# Nanobody variants against a RelE/StbE toxin

The target is a bacterial type II toxin-antitoxin system mRNA interferase toxin of the RelE/StbE family.

Target sequence: MAGYSIFFRKSVEKDLSGIPKKDVMKILGRIKDLENDPRPPGSEKLTGQERYRLRQRKYRIVYTIQDDELTVWIVTIGHGKDVYR

Starting nanobody (VHH), numbered sequentially along the chain: QVQLQESGGGLVQAGGSLRLSCTTSGFTFPIKSISWFRQAPGEEREFVGAINTNIDEIDYADSVEGRFTISRDNAKNTFYLQMNSLKTEDTAVYYCARPRFEYWVALLNAFYDVWGQGTQVTVSS

In silico complex, binder last:
């Protein structure tokens, strides 16, 4: 099965710096699963752009999918209230 | 059981050299990337450098660039950190770590899912 490669925008490390380590570990685990399925249950395509949103508890992960290159780019991670409300 | 093991640490005088090894075992596939971190007493682990053959990238922290060299030996599943022109501020426990994501060299510890036990490097004046 073809897997997707996960890339991160540079700002994502900063997005994570204020999040408790145990929550960061779970967020990264959720992101890792995108390698096998970039559109898992609970993934939501955002209107008007090729962006997707995935929830991990109170956090939101915004990412893009490039199916022709089997690539996922993680764009931002934040608290659900603060990410594209 | 997947494991990383550092070796080669010791006491060396300033200006000297030391080569650390990171031996990998228990992985289903050969590791293509590792990062070196170090931790001085009372400080957080800091990034030293990384080799990532998935993206053909070798990176160094500014504080060690030009003095340290990272390399890999595929036949032995071993990565090396060659440390030259050592300074007393290089004194630390050195760790190797495997990234959770193969295509990014991250600075945060959370991006690394397998860590070695560390090897002590002490640089005397």
């Amino acid at each position: 099965m073809a897997g997707y490669s996960i890339f991160f925008r540079k700002s994502v490390e900063k997005d994570l710096s204020g999040i408790p380590k145990k929550d960061v570990m779970k967020i990264l685990g959720r992101i890792k699963d995108l390698e096998n399925d970039p559109r898992p249950p609970g993934s939501e395509k955002l209107t008007g752009q090729e962006r997707y949103r995935l929830r991990q508890r109170k956090y939101r992960i915004v990412y893009t999918i490039q199916d022709d290159e089997l690539t996922v780019w993680i764009v931002t991670i934040g608290h659900g209230k603060d990410v594209y409300r | 059981q997947v494991q990383l093991q550092e070796s080669g640490g010791g006491l060396v005088q300033a200006g000297g050299s030391l080569r650390l090894s990171c031996t990998t075992s228990g992985f289903t596939f050969p590791i293509k990337s590792i990062s070196w971190f170090r931790q001085a007493p009372g400080e957080e682990r800091e990034f030293v450098g990384a080799i990532n053959t998935n993206i053909d990238e070798i990176d160094y922290a500014d504080s060690v660039e030009g003095r340290f060299t990272i390399s890999r030996d595929n036949a032995k599943n071993t990565f090396y950190l060659q440390m030259n022109s050592l300074k007393t501020e290089d004194t630390a426990v050195y760790y190797c770590a495997r990234p959770r994501f193969e295509y990014w060299v991250a600075l945060l510890n959370a991006f690394y899912d397998v860590w070695g036990q560390g090897t002590q490097v002490t640089v005397s004046s």

All structures and binding effects described here are computed, not measured in a laboratory.

## 1. F101W

What happens when F101, in the binder's CDR3 loop, becomes tryptophan?

Result: F101W is predicted to impair binding greatly relative to the baseline, the best design so far, which here is the starting nanobody. F101 nestles among target I6, F8, L28, I31 and K32, a largely hydrophobic site between a strand and a helix. The mutant cannot be placed reliably on the target, perhaps because the larger ring does not fit.

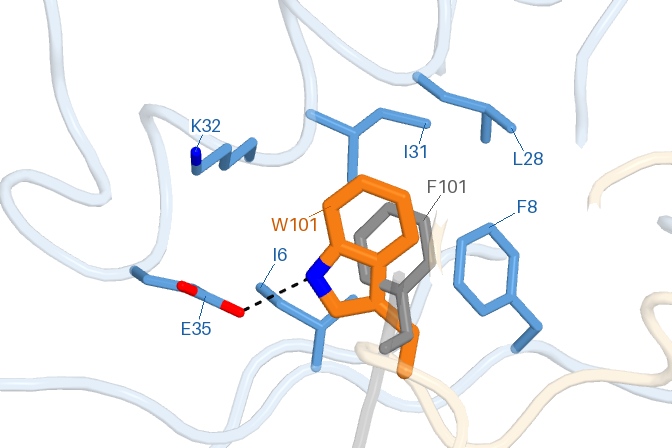
F101W with target I6, F8, L28, I31, K32 and E35, showing the old side chain in gray, the new in orange and target residues in blue. Dashes in these pictures mark polar contacts in a single prediction; the text goes by what most predictions agree on, which may be fewer bonds.

## 2. Y103I

How does isoleucine compare with tyrosine at CDR3 position 103?

Result: Y103I is predicted to impair binding. The tyrosine lies against S5 and F7 on a target strand, whereas the mutant's model is too uncertain to assign contacts. A flat ring may cover this surface better than a short, branched side chain. Y103 stays.

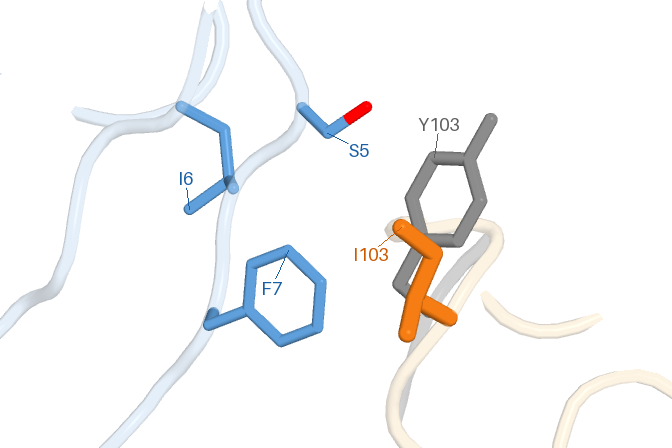
Y103I beside target S5, I6 and F7.

## 3. F101M and Y103T

What if these two binder aromatics become methionine and threonine?

Result: Together, F101M and Y103T are predicted to impair binding severely. The pair removes both the ring in the target's hydrophobic site and the ring against target S5 and F7. No dependable bound arrangement emerges to show what the new side chains do, and their effects cannot be separated. The baseline is unchanged.

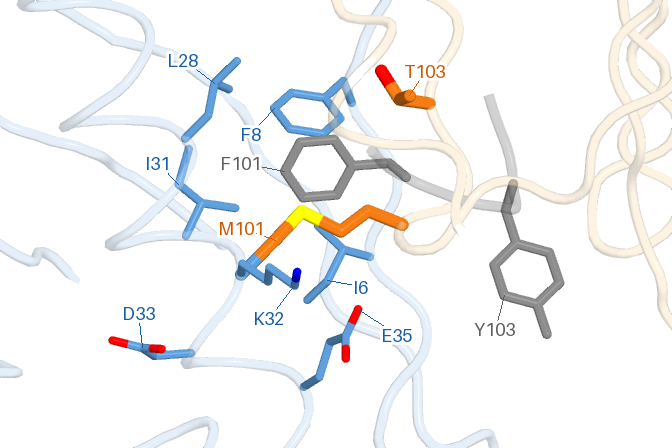
F101M and Y103T with target I6, F8, L28, I31, K32, D33 and E35.

## 4. L107R

What does arginine do in place of leucine at CDR3 position 107?

Result: L107R is predicted to improve binding. The leucine rests against target E13 and hydrogen-bonds to it through the backbone. Arginine keeps that bond but gives up the packing. A positive charge may suit the acidic E13, but no salt bridge appears, so the contacts alone do not explain the gain. R107 joins the baseline.

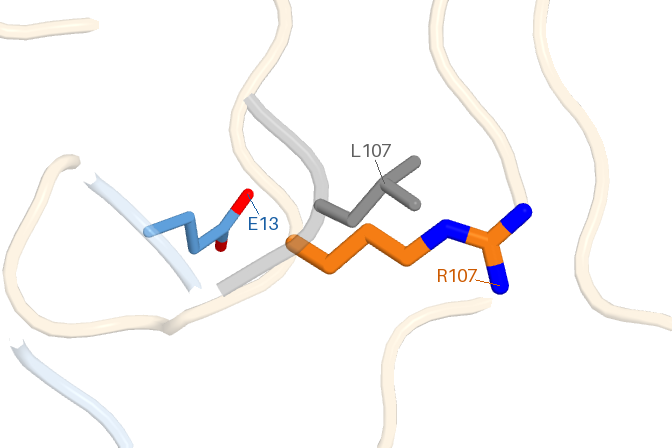
L107R next to target E13.

## 5. W104L and A106K

How does CDR3 respond to leucine at 104 combined with lysine at 106?

Result: W104L with A106K is predicted to impair binding sharply. Binder W104 contacts target F8 and E13, while leucine reaches only F8. Binder A106 merely grazes target E13, while lysine presses against both F8 and E13. The long lysine may crowd this spot, although either replacement could be responsible. Neither is kept.

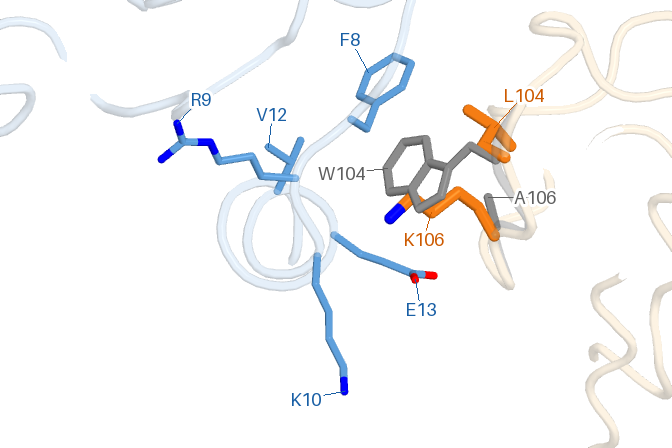
W104L and A106K with target F8, R9, K10, V12 and E13.

## 6. A106Y

What follows when binder A106 alone becomes tyrosine?

Result: A106Y is predicted to impair binding greatly. Where alanine hardly meets the target, tyrosine lies against F8 and E13, and binder W104 loses its own contact with target F8. A bulky residue here seems to disturb the loop's fit even as it adds contacts. The baseline retains A106.

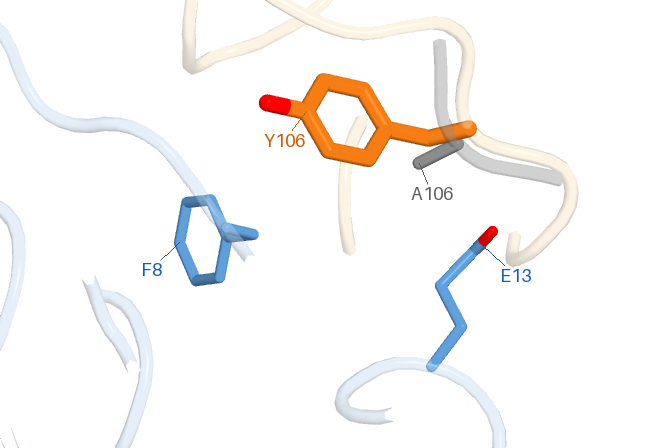
A106Y beside target F8 and E13.

## 7. W104R

How does arginine fare in place of binder W104?

Result: The replacement W104R is predicted to impair binding. Arginine still touches target F8 and exchanges tryptophan's packing against target E13 for a salt bridge. Binder R100 also picks up contact with target L28. The charge pair may not repay the cost of drawing a charged group out of water beside F8, which would favor a nonpolar side chain here. The mutant is set aside.

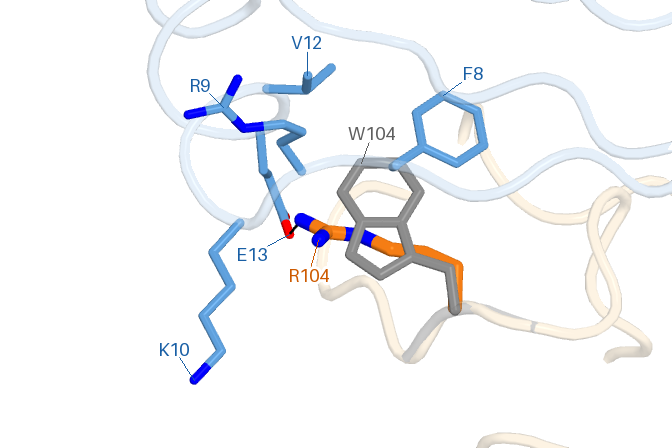
W104R with target F8, R9, K10, V12 and E13.

## 8. F101Y

What is the effect of adding a hydroxyl to the ring of binder F101?

Result: F101Y is predicted to impair binding severely. Phenylalanine's seat among target I6, F8, L28, I31 and K32 gives way to a model with no trustworthy placement. A buried hydroxyl needs both room and a hydrogen-bond partner, and this site plausibly offers neither. F101 stays.

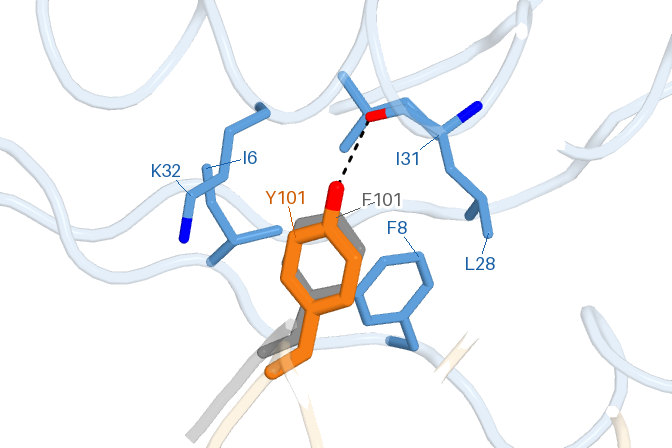
F101Y among target I6, F8, L28, I31 and K32.

## 9. R100I and N109E

What if CDR3 takes isoleucine at 100 and glutamate at 109?

Result: R100I and N109E are jointly predicted to improve binding. Isoleucine preserves the backbone hydrogen bond from position 100 to target K32 and adds packing against that lysine. Binder N109 only brushes target K21, but glutamate settles against it and forms a salt bridge, while binder framework residue E44 loses its bridge to K21.

Both replacements make the loop less positive near target lysines, which may help, though neither can be credited separately. Both enter the baseline alongside R107.

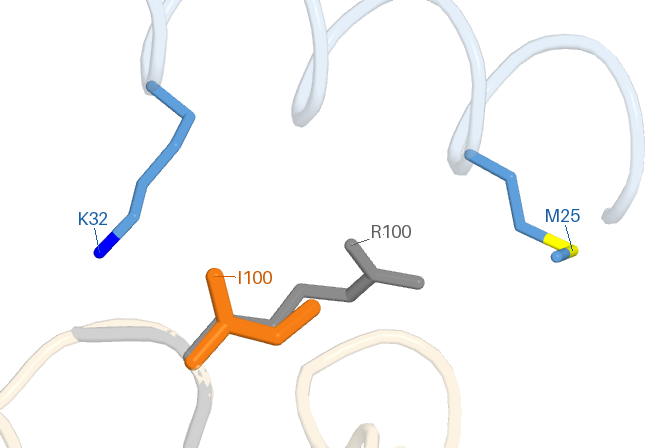
R100I with target M25 and K32.

## 10. F101D and L108P

What comes of pairing aspartate at binder position 101 with proline at 108?

Result: The combination of F101D and L108P is predicted to impair binding greatly. In the baseline, F101 fills the hydrophobic site, and L108 both touches target E13 and hydrogen-bonds to it through the backbone. The mutant's position on the target is unresolved. Aspartate would put a charge among nonpolar residues, and proline has no backbone NH to donate, so either could contribute. Both are dropped.

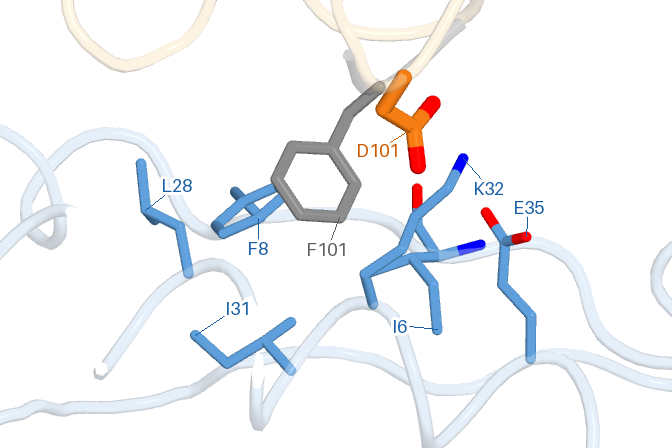
F101D, with the mutant overlaid on the baseline's pose, among target I6, F8, L28, I31, K32 and E35.

## 11. F101L and A110L

How do leucines at CDR3 positions 101 and 110 affect the design?

Result: F101L with A110L is predicted to impair binding sharply. L101 retains contact with target F8 and K32 but misses I6, L28 and I31. Binder A110 skims target V24, M25 and L28, whereas L110 leans on K21 and V24.

Elsewhere, binder I55 and F111 gain contact with target F7 and V24, respectively. However, binder I100 loses its hydrogen bond and packing with target K32, and binder L108 stops packing against target E13. An underfilled hydrophobic site is a plausible cause, but A110L may share the blame. The baseline stands.

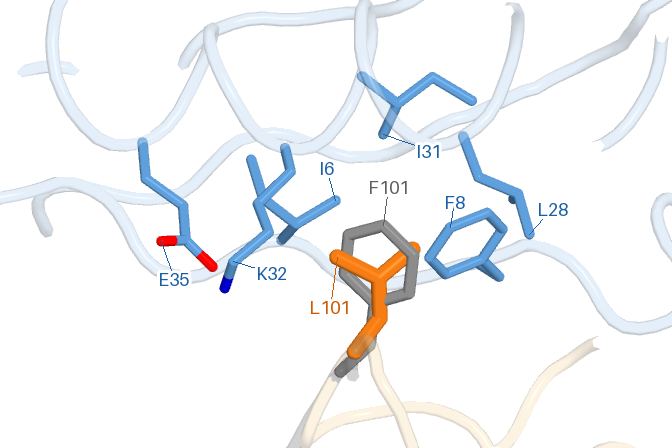
F101L with target I6, F8, L28, I31, K32 and E35.

## 12. F101E

What does glutamate do at binder position 101?

Result: F101E is predicted to impair binding severely. The ring's packing disappears, and glutamate forms a salt bridge with target K32 while sitting near the like-charged target E35. The binder shifts: its L108 reaches target L16, but its I100 lets go of target K32 and its Y103 leaves target S5. A salt bridge apparently cannot substitute for filling the hydrophobic site, and F101 is retained.

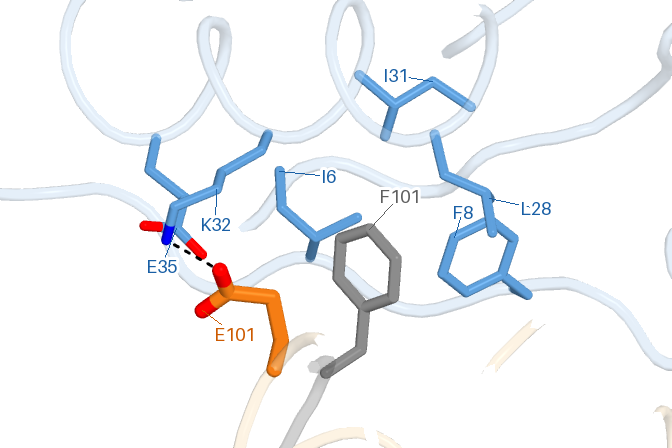
F101E with target I6, F8, L28, I31, K32 and E35.

## 13. Y103D

What changes when binder Y103 becomes aspartate?

Result: Y103D is predicted to impair binding. Aspartate still touches target F7 but no longer reaches S5, although binder A110 gains contact with target V24. Taken with Y103I, this suggests that the strand prefers a broad aromatic ring to a smaller side chain, whether nonpolar or charged. Y103 remains in the baseline.

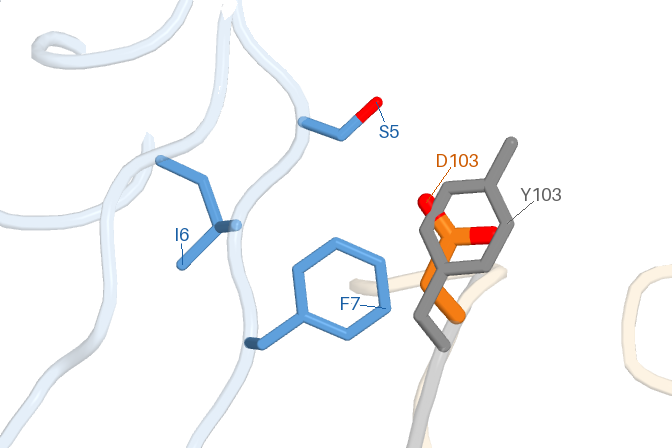
Y103D beside target S5, I6 and F7.

## 14. E109R

What if the charge at binder position 109 is reversed?

Result: E109R is predicted to impair binding. Glutamate's packing and salt bridge with target K21 give way to a positive charge close to that lysine. Binder E44 resumes its bridge to K21, and binder F111 loses contact with target F8. Charge repulsion is a likely reason for the decline, though this comparison does not show how much glutamate gains over the original asparagine. E109 stays.

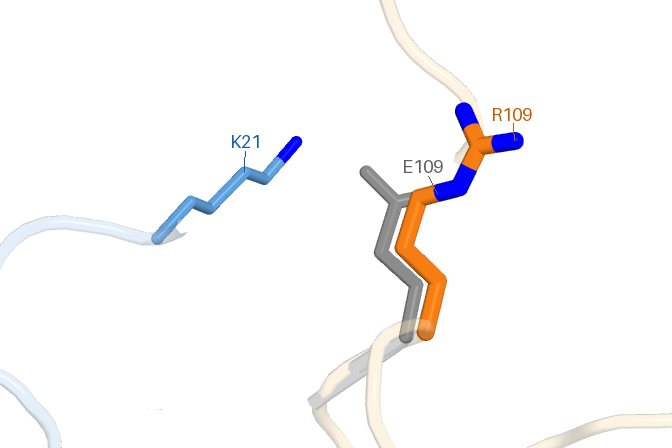
E109R next to target K21.

## 15. W104V

How does valine compare with tryptophan at binder position 104?

Result: W104V is predicted to improve binding. In the current baseline, tryptophan spreads across target F8, V12 and E13. Valine touches only F8, but binder L108 now reaches target L16, and binder A110 meets target V24. A compact nonpolar residue may let the rest of the loop sit more snugly. V104 is carried into the baseline.

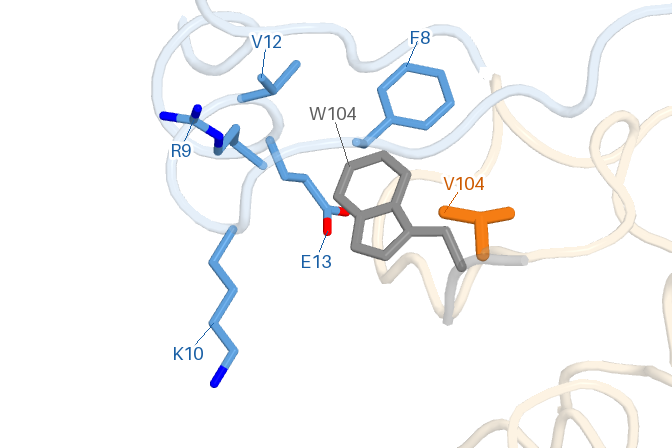
W104V with target F8, R9, K10, V12 and E13.

## 16. A106Y

With valine at binder position 104, what does tyrosine do at 106?

Result: A106Y is again predicted to impair binding, though by a smaller margin than beside W104. Alanine scarcely touches target E13, while tyrosine covers target F8, V12 and E13 and hydrogen-bonds to the backbone of R9 and E13. These added contacts do not explain the decline, but accommodating a large residue may strain the loop. A106 is kept.

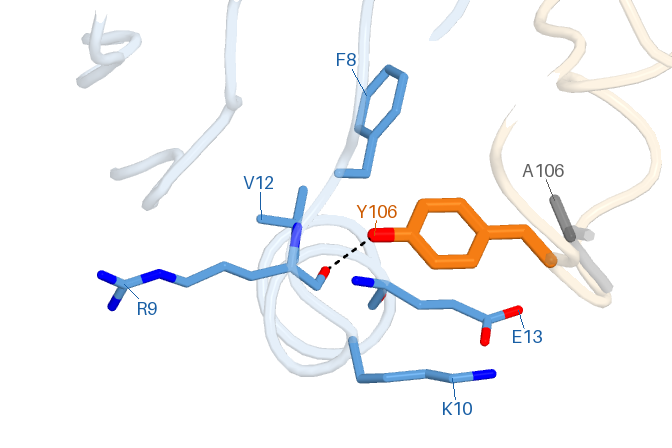
A106Y with target F8, R9, K10, V12 and E13.

## 17. F101V

What happens with valine at binder position 101?

Result: F101V is predicted to impair binding greatly. Valine holds on to target I6 and K32 but falls short of F8, L28 and I31. Binder I100 gains contact with target M25 and L28, and binder A110 with target K21. Meanwhile, binder Y103 and L108 lose target F7 and L16, respectively. Valine appears too small for the site, and the baseline keeps F101.

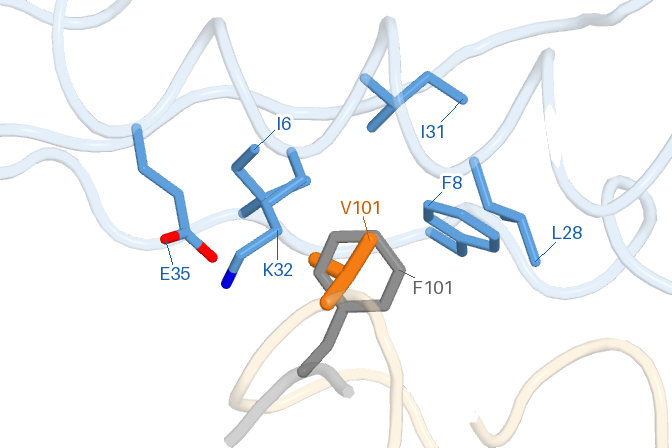
F101V with target I6, F8, L28, I31, K32 and E35.

## Which design ranks highest?

Mutant 15, carrying R100I, W104V, L107R and N109E, is the best overall. Together these replacements are predicted to improve binding greatly over the starting nanobody, and the interface is modelled with confidence.

Final sequence: QVQLQESGGGLVQAGGSLRLSCTTSGFTFPIKSISWFRQAPGEEREFVGAINTNIDEIDYADSVEGRFTISRDNAKNTFYLQMNSLKTEDTAVYYCARPIFEYVVARLEAFYDVWGQGTQVTVSS

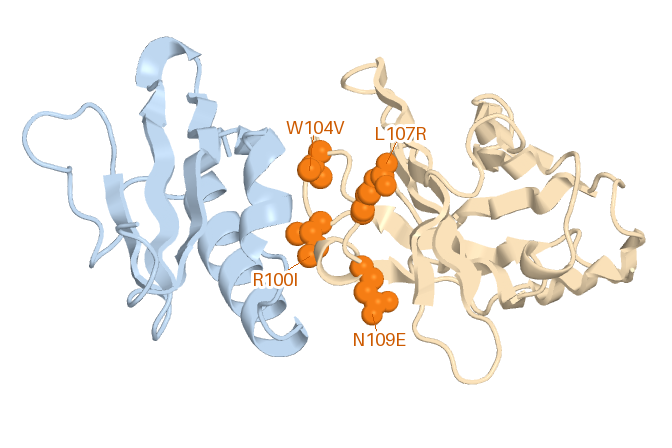
The final complex, with the target in pale blue, the binder in pale orange and side chains that differ from the start as orange spheres.

## What does this target want from a binder?

The predictions favor a CDR3 anchored by phenylalanine at 101, seated among target I6, F8, L28, I31 and K32. Every mutant that changes it fares far worse, whether the new residue is larger, smaller or more polar. They also favor tyrosine at 103 against target S5 and F7, a compact nonpolar valine at 104 against target F8, and a small residue at 106. Binder L108, A110 and F111 extend the hydrophobic surface across target F8, L16, V24 and L28.

Around this core, the favored design makes backbone hydrogen bonds from I100 to target K32 and from R107 and L108 to target E13, and pairs an acidic E109 with target K21. Arginine is preferred to leucine at 107, while the gain from I100 and E109 is established only for the pair.

The predictions argue against replacing the rings at binder positions 101 and 103, adding bulk at 106, or placing a positive charge at 104 or 109. A new salt bridge or hydrogen bond is not enough to improve predicted binding, which seems to depend on how well the whole loop fits.